The binder covers a surface of a Mycobacterium carboxymuconolactone decarboxylase family protein where a proline-rich loop and a loop near the C terminus lie beside several helices. This surface mixes nonpolar side chains with charges of both signs. The binder is a helical minibinder of 80 residues. All structures and binding outcomes here are computed, not measured.

Target sequence: MARTPLGTISEYTRHGDNPTPPNLALSIGHPTALADANLALFGCLARGDVSARFRKLATLSVAAVLRNGYEWGHHAPTAAGVGISKKCVDAIRNGERGVLDDSDQLIVDYAAAVERQDVSDDLWRRISAELTVPQQVQLTTLSALYGFYSRIQVALQVDQDLGYDSEF

Starting binder sequence: DEEEREEYDKEYQKEIEELLDRVQKRANELKEEVERDGDDDPPLKRRIRRLERRINKARWWAEYDPEEALAILRSVEAED

In silico complex, binder last:
């Protein structure tokens, strides 16, 4: 059971219950301005220079490192929508190598290293060879942000959204 | 280029609207099937609820991350 009640978000109270924000986004809304600030940051990353595919890979990678059932339940089922096969999702979940192509594996490895605070110089060389400076910063920020969300979800015992799996 | 970005935003919204229409139409068809049969079909009712929840979440994401909205909707269509 959640330790705190769901809060509020400025734009979505005017339309009743539809559409329904994720519980995490609402949980940050104490006060509303805090949830709004979070969504503004997330929106910058979503509208940025890193592809949706790479963003999903990073999200899945961090969730797997942290064994985060909340985020896994949201993102694993939608991976196909950005071209990430179930076989690749399973490989990320299990830490299996040799399944993802080199570019995808690099993103997965980098995001995991950001979460573990263990980005080596060699890994950095490989990332910086493939990404522009804006992409480097954005991918790093996004990876750290999912660690930030996971800590909130665990500390506040944020409930999984209705109809989503909660098991990693 | 702000003008190019506005055009790309419009293209995402158009694709999202088209996918939402298709997925919502499918949800409505399944609900009509339940009404015509008159029988209780718990698996079908659960499928309808799941579909509607995904539509609702995609509508939420369309404002903040259009590509996530597309990822949801494409995945819902692939499961159907």
């Amino acid at each position: 059971m959640a330790r705190t009640p769901l809060g509020t978000i400025s734009e979505y109270t005017r339309h009743g219950d539809n559409p329904t924000p994720p519980n995490l986004a609402l949980s940050i809304g104490h006060p509303t301005a805090l949830a709004d600030a979070n969504l503004a940051l997330f929106g910058c990353l979503a509208r940025g220079d890193v592809s949706a595919r790479f963003r999903k890979l990073a999200t899945l990678s961090v969730a797997a490192v942290l064994r985060n059932g909340y985020e896994w339940g949201h993102h694993a089922p939608t991976a196909a929508g950005v071209g990430i096969s179930k076989k690749c999702v399973d490989a990320i979940r299990n830490g299996e190598r040799g399944v993802l192509d080199d570019s995808d594996q690099l993103i997965v490895d980098y995001a995991a290293a950001v979460e573990r605070q263990d980005v080596s110089d060699d890994l950095w060389r490989r990332i910086s060879a493939e990404l522009t400076v804006p992409q480097q910063v954005q991918l790093t920020t996004l990876s750290a942000l999912y660690g930030f969300y996971s800590r909130i979800q665990v500390a506040l015992q944020v409930d999984q959204d209705l109809g989503y799996d909660s098991e990693f | 280029d702000e003008e190019e970005r506005e055009e790309y935003d419009k293209e995402y919204q158009k694709e999202i609207e088209e996918l939402l229409d298709r997925v919502q139409k499918r949800a409505n068809e399944l609900k009509e099937e339940v009404e015509r049969d008159g029988d209780d079909d718990p698996p079908l009712k659960r499928r309808i609820r799941r579909l509607e929840r995904r539509i609702n979440k995609a509508r939420w994401w369309a404002e903040y991350d259009p590509e996530e909205a597309l990822a949801i909707l494409r995945s819902v269509e692939a499961e159907d």

The starting design is the first lead. Its second helix sets W60 and W61 against the target's P22, while its third runs past the target's T78 and G81. Every substitution is in the binder.

## Candidate 1: W61F and E67M

After W61F and E67M, the binder is predicted to hold the target about as tightly as the current lead does. The smaller ring at 61 still rests on the target's P22 and F42, and methionine meets the target's A52 as glutamate did. These preserved contacts may explain the tie. The lead stays.

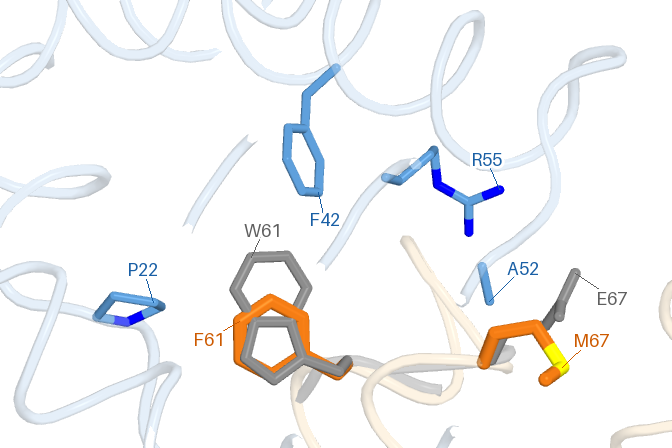
W61F and E67M near target P22, F42, A52 and R55, with old side chains gray, new ones orange and target residues blue. Only one of the repeated predictions is pictured each time, with dashes for its possible hydrogen bonds; a bond that most other predictions lack is treated as absent in the text.

## Candidate 2: E63M and A71T

Under E63M and A71T, predicted binding is worse. Position 63 gives up its contact with target Y12 and its backbone hydrogen bond to target R47. Threonine at 71 adds target T78 to its contact with G81, though a branched side chain suits a helix less well than alanine. Either change could be responsible, and neither is kept.

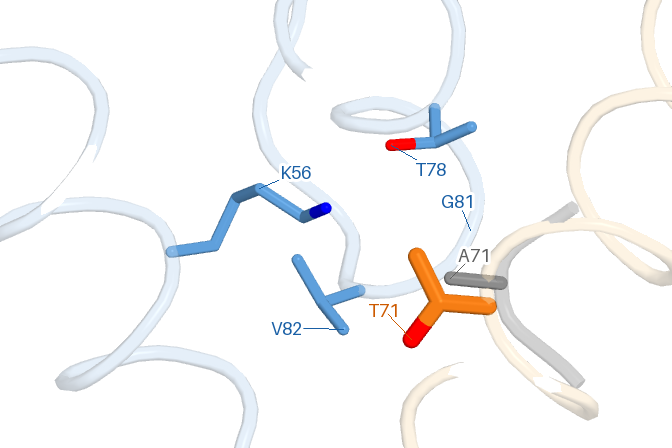
A71T beside target K56, T78, G81 and V82.

## Candidate 3: R53Q, E67L and R74E

My prediction is that R53Q, E67L and R74E leave binding unchanged. Glutamine still lies against target L162, and leucine against target A52. Glutamate at 74 cannot donate arginine's hydrogen bond to the backbone of target G81, which suggests that this bond is dispensable. The lead is unchanged.

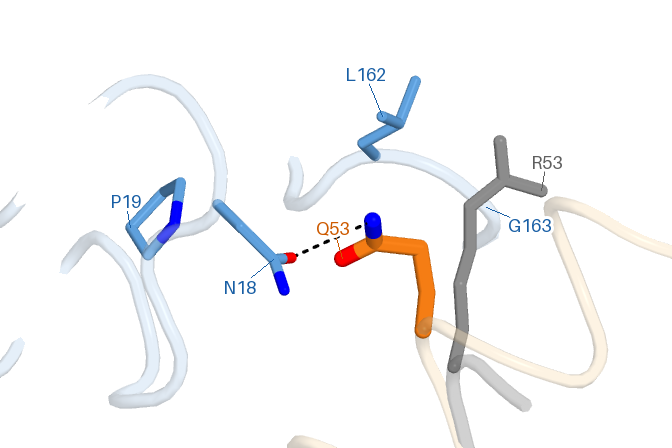
R53Q with target N18, P19, L162 and G163.

## Candidate 4: W60L

Per the model, binding after W60L drops far below that of the current lead. Tryptophan nestles among the target's I9, Y12, T20, P21, P22 and L39, whereas leucine yields no reliable bound structure. Flat aromatic rings stack well on prolines, so hydrophobicity alone is probably insufficient here. The substitution is dropped.

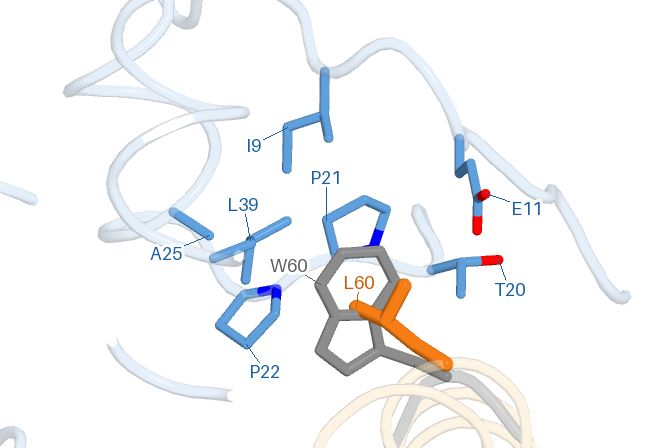
W60L among target I9, T20, P21, P22 and L39.

## Candidate 5: K57R and R59K

With the current lead as the baseline, K57R and R59K raise predicted affinity. Arginine at 57 keeps the salt bridge to target D161 and trades contact with target Y164 for contact with P22 and a hydrogen bond to the T20 backbone. Its guanidinium group is well suited to serving several partners.

Lysine at 59 stays on target P19, reaches H15 and forms a salt bridge with D17. Both changes plausibly help, outweighing a lost bridge between binder D9 and target R47. The pair enters the lead.

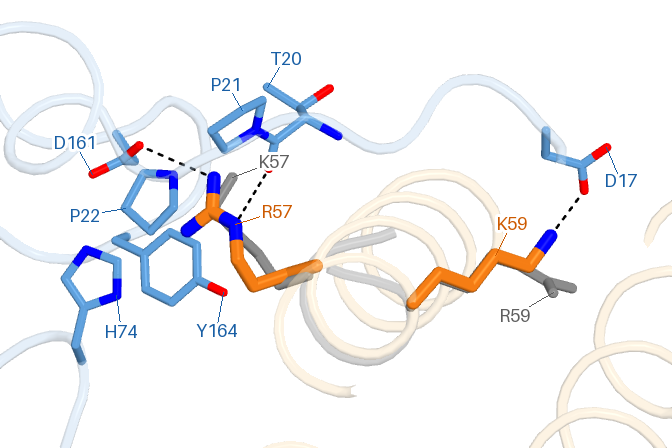
K57R and R59K near target D17, T20, P22, D161 and Y164.

## Candidate 6: N56R

Engineered into the current lead, N56R is expected to loosen binding. Arginine still hydrogen-bonds to target T20 but lies against N18 instead of P19. Elsewhere, binder W61 leaves target P22, and binder E67 loses a salt bridge to target R55. The compact asparagine seems to fit this loop better, and it stays.

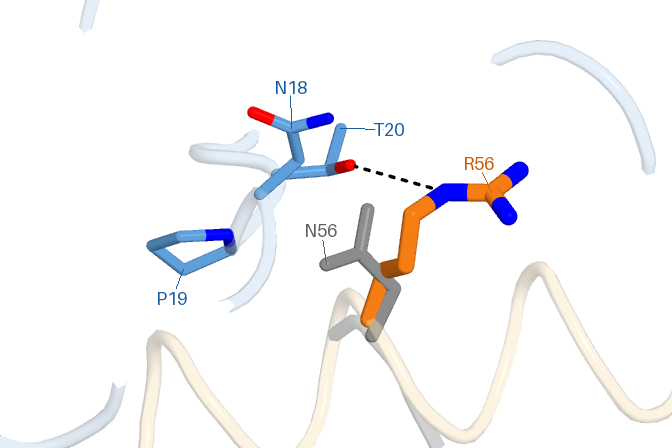
N56R against target N18, P19 and T20.

## Candidate 7: Q13L, E63K and A71T

After Q13L, E63K and A71T, the modelled binder holds on more loosely than the current lead. Leucine at 13 loses glutamine's contact with target R14 and hydrogen bond to H15. The charge reversal at 63 swaps a salt bridge with target R14 for one with E11. Threonine at 71 touches target T78, G81 and V82. A71T again appears in a weaker candidate, but is not tested alone. None is retained.

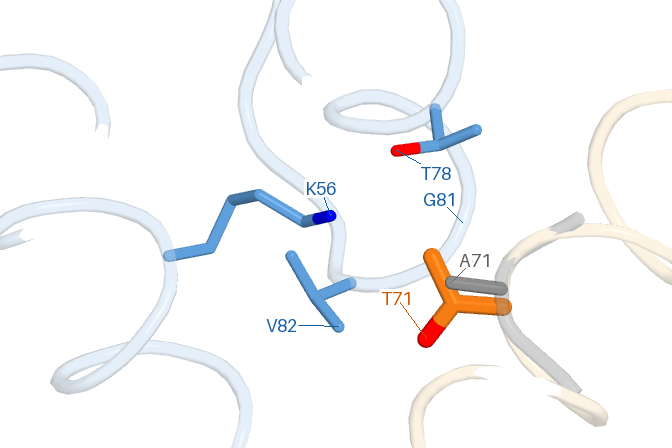
A71T near target K56, T78, G81 and V82.

## Candidate 8: L20M, R53K and D65E

Under L20M, R53K and D65E, computed binding is worse. Methionine at 20 loses leucine's contact with target H15, which binder K59 also leaves. Lysine at 53 remains on target L162, and glutamate at 65 keeps aspartate's contacts with target F42, A46 and R55. The losses at H15 may matter, although the contacts cannot single out a cause. The lead stands.

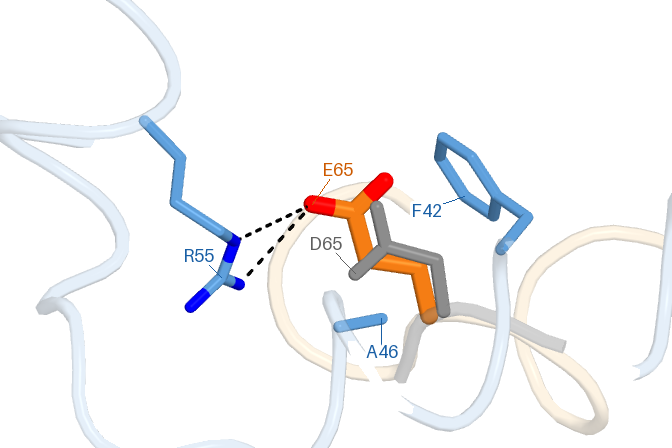
D65E with target F42, A46 and R55.

## Candidate 9: R50K, W60F and A78L

I expect R50K, W60F and A78L to strengthen binding. Phenylalanine at 60 keeps target Y12, P21, P22 and L39, exchanging T20 and A25 for I9 and P19. Given the result with leucine, the site appears to need an aromatic ring, though not necessarily tryptophan's.

Leucine at 78 reaches target A80, where alanine had no lasting contact. Neither residue at 50 engages the target steadily. The credit cannot be divided, and all three are carried forward.

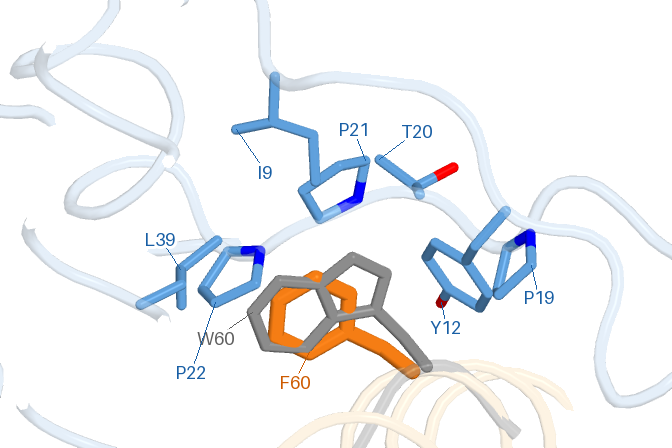
W60F among target I9, Y12, P19, P21, P22 and L39.

## Candidate 10: D9H, R54Q and I72H

Per the model, D9H, R54Q and I72H move binding downward. Histidine at 9 touches target R14 but forfeits aspartate's salt bridge to R47. Glutamine at 54 loses both the hydrogen bond to the backbone of target G163 and the contact with Y164. Histidine at 72 stays on target T78, with a more polar surface than isoleucine offers. Any of these could contribute, and the lead is unchanged.

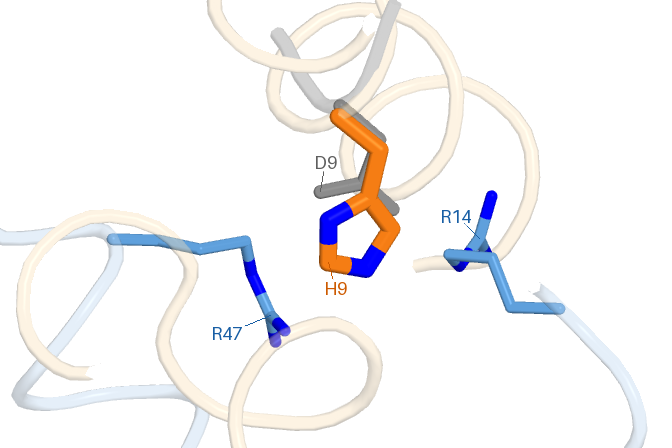
D9H with target R14 and R47.

## Candidate 11: R53H and R57Q

Against the current lead, R53H and R57Q lower predicted affinity. Histidine at 53 stays on target L162 and hydrogen-bonds to its backbone. Glutamine at 57 hydrogen-bonds to target D161 and Y164, but gives up the salt bridge, the P22 contact and the bond to the T20 backbone. Neutral hydrogen bonds may be a poor replacement for that charge pair, although position 57 is not isolated here. Both arginines stay.

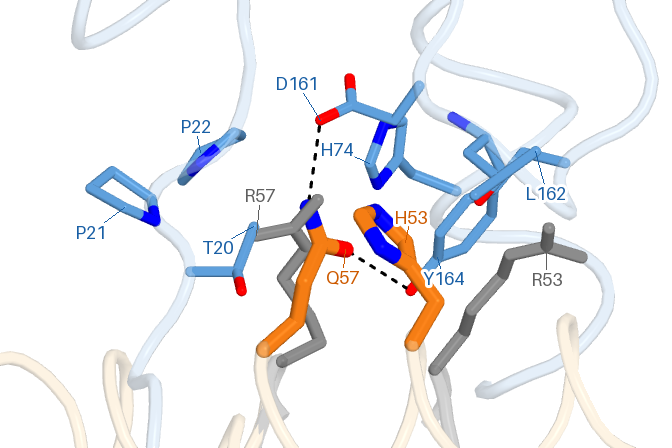
R57Q and R53H near target T20, P22, D161, L162 and Y164.

## Candidate 12: R54Y and E68I

Introduced into the current lead, R54Y and E68I loosen binding in the model. Tyrosine at 54 lies against target T78, abandoning G163 and Y164. Isoleucine at 68 touches target F42 at the cost of glutamate's salt bridge with K56. The new packing apparently fails to repay the lost polar interactions, so the pair is set aside.

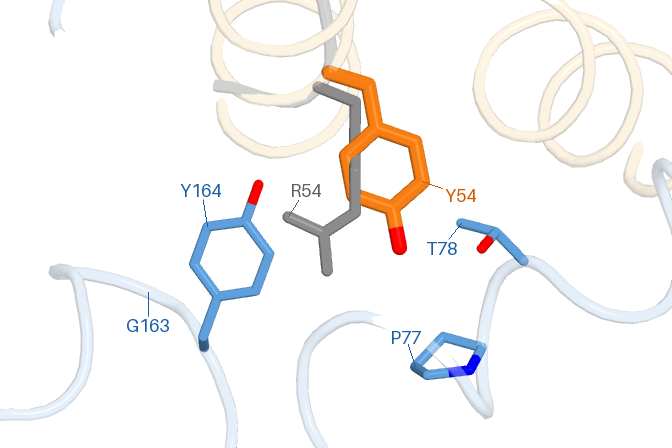
R54Y with target P77, T78, G163 and Y164.

## Candidate 13: R49F

After R49F, the binder is predicted to grip the target more tightly than the current lead does. Arginine has no stable contact here, while phenylalanine settles on target L162 and G163. Nearby, binder R53 gains a hydrogen bond to the L162 backbone, and binder R57 meets target Y164. The ring probably buries exposed nonpolar surface and steadies this edge of the interface. As the only change, R49F earns the credit and joins the lead.

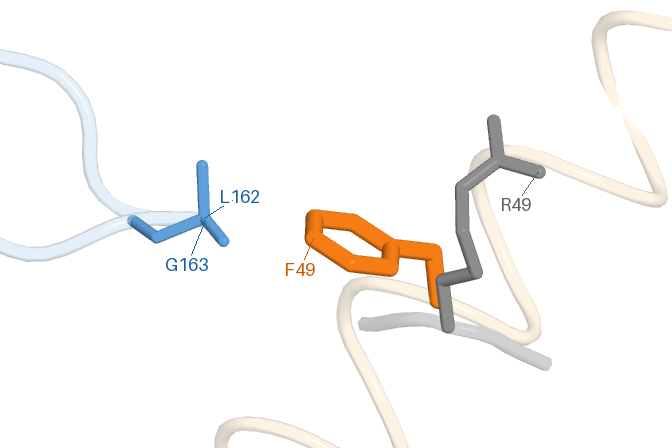
R49F beside target L162 and G163.

## Candidate 14: E63M and E67D

Under E63M and E67D, predicted binding is essentially unaffected. Methionine at 63 loses glutamate's contacts with target Y12, R14 and R47, while aspartate at 67 preserves the contact with target A52 and the salt bridge to R55. Position 63 thus seems less important than its contacts imply. This points toward A71T as the liability in candidate 2, though that candidate is built on a different lead. Neither change is adopted.

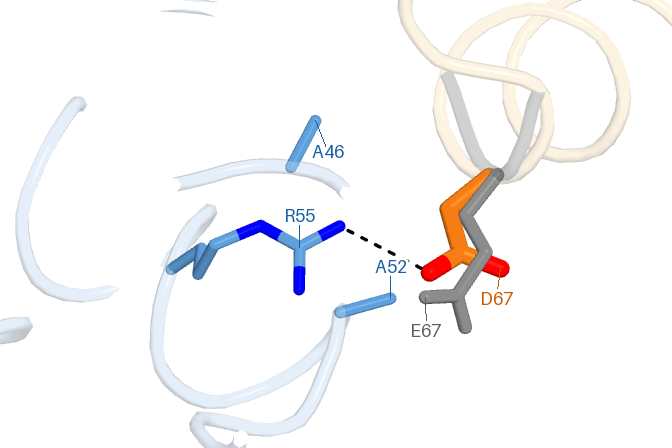
E67D near target A46, A52 and R55.

## Candidate 15: Y64V

My expectation is that Y64V leaves binding about the same. Tyrosine touches target Y12 and L39, while the smaller valine reaches only Y12. Unlike position 60, this site apparently does without a ring. The lead keeps its tyrosine.

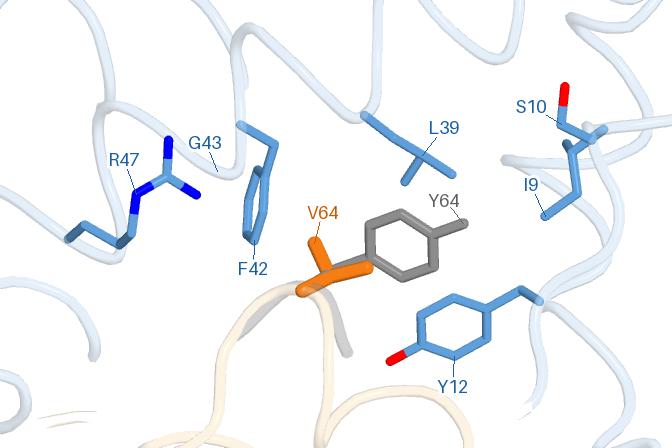
Y64V with target Y12, L39, F42 and R47.

## What the predictions favor

Candidate 13 is the best design overall, carrying R49F, R50K, K57R, R59K, W60F and A78L. It is predicted to bind far better than the starting design, with a confidently modelled interface.

Final binder sequence: DEEEREEYDKEYQKEIEELLDRVQKRANELKEEVERDGDDDPPLKRRIFKLERRINRAKFWAEYDPEEALAILRSVELED

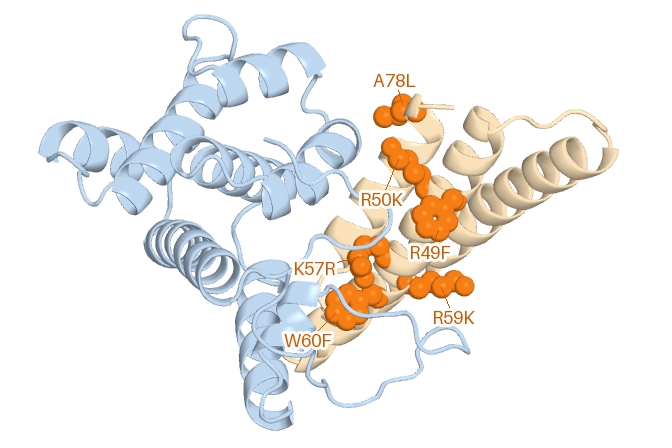
The final complex, with the target pale blue, the binder pale orange and side chains that differ from the start as orange spheres.

The predictions favor an interface built on the binder's second helix. It needs an aromatic ring at 60, against the target's prolines, Y12 and L39, and benefits from phenylalanine at 49, over target L162 and G163. Compact asparagine at 56 suits the target's P19 and T20.

With less certainty, because these changes come in groups, the predictions favor arginine at 57 and lysine at 59, facing target D161 and D17. They also support arginine at 54 for target G163 and Y164, glutamate at 68 for target K56, and leucine at 78 for target A80. Binder positions 61, 64, 67 and 74 appear more tolerant.

The clearest changes to avoid are leucine at 60 and arginine at 56. Threonine at 71 is also suspect, as is trading established charge pairs for neutral contacts.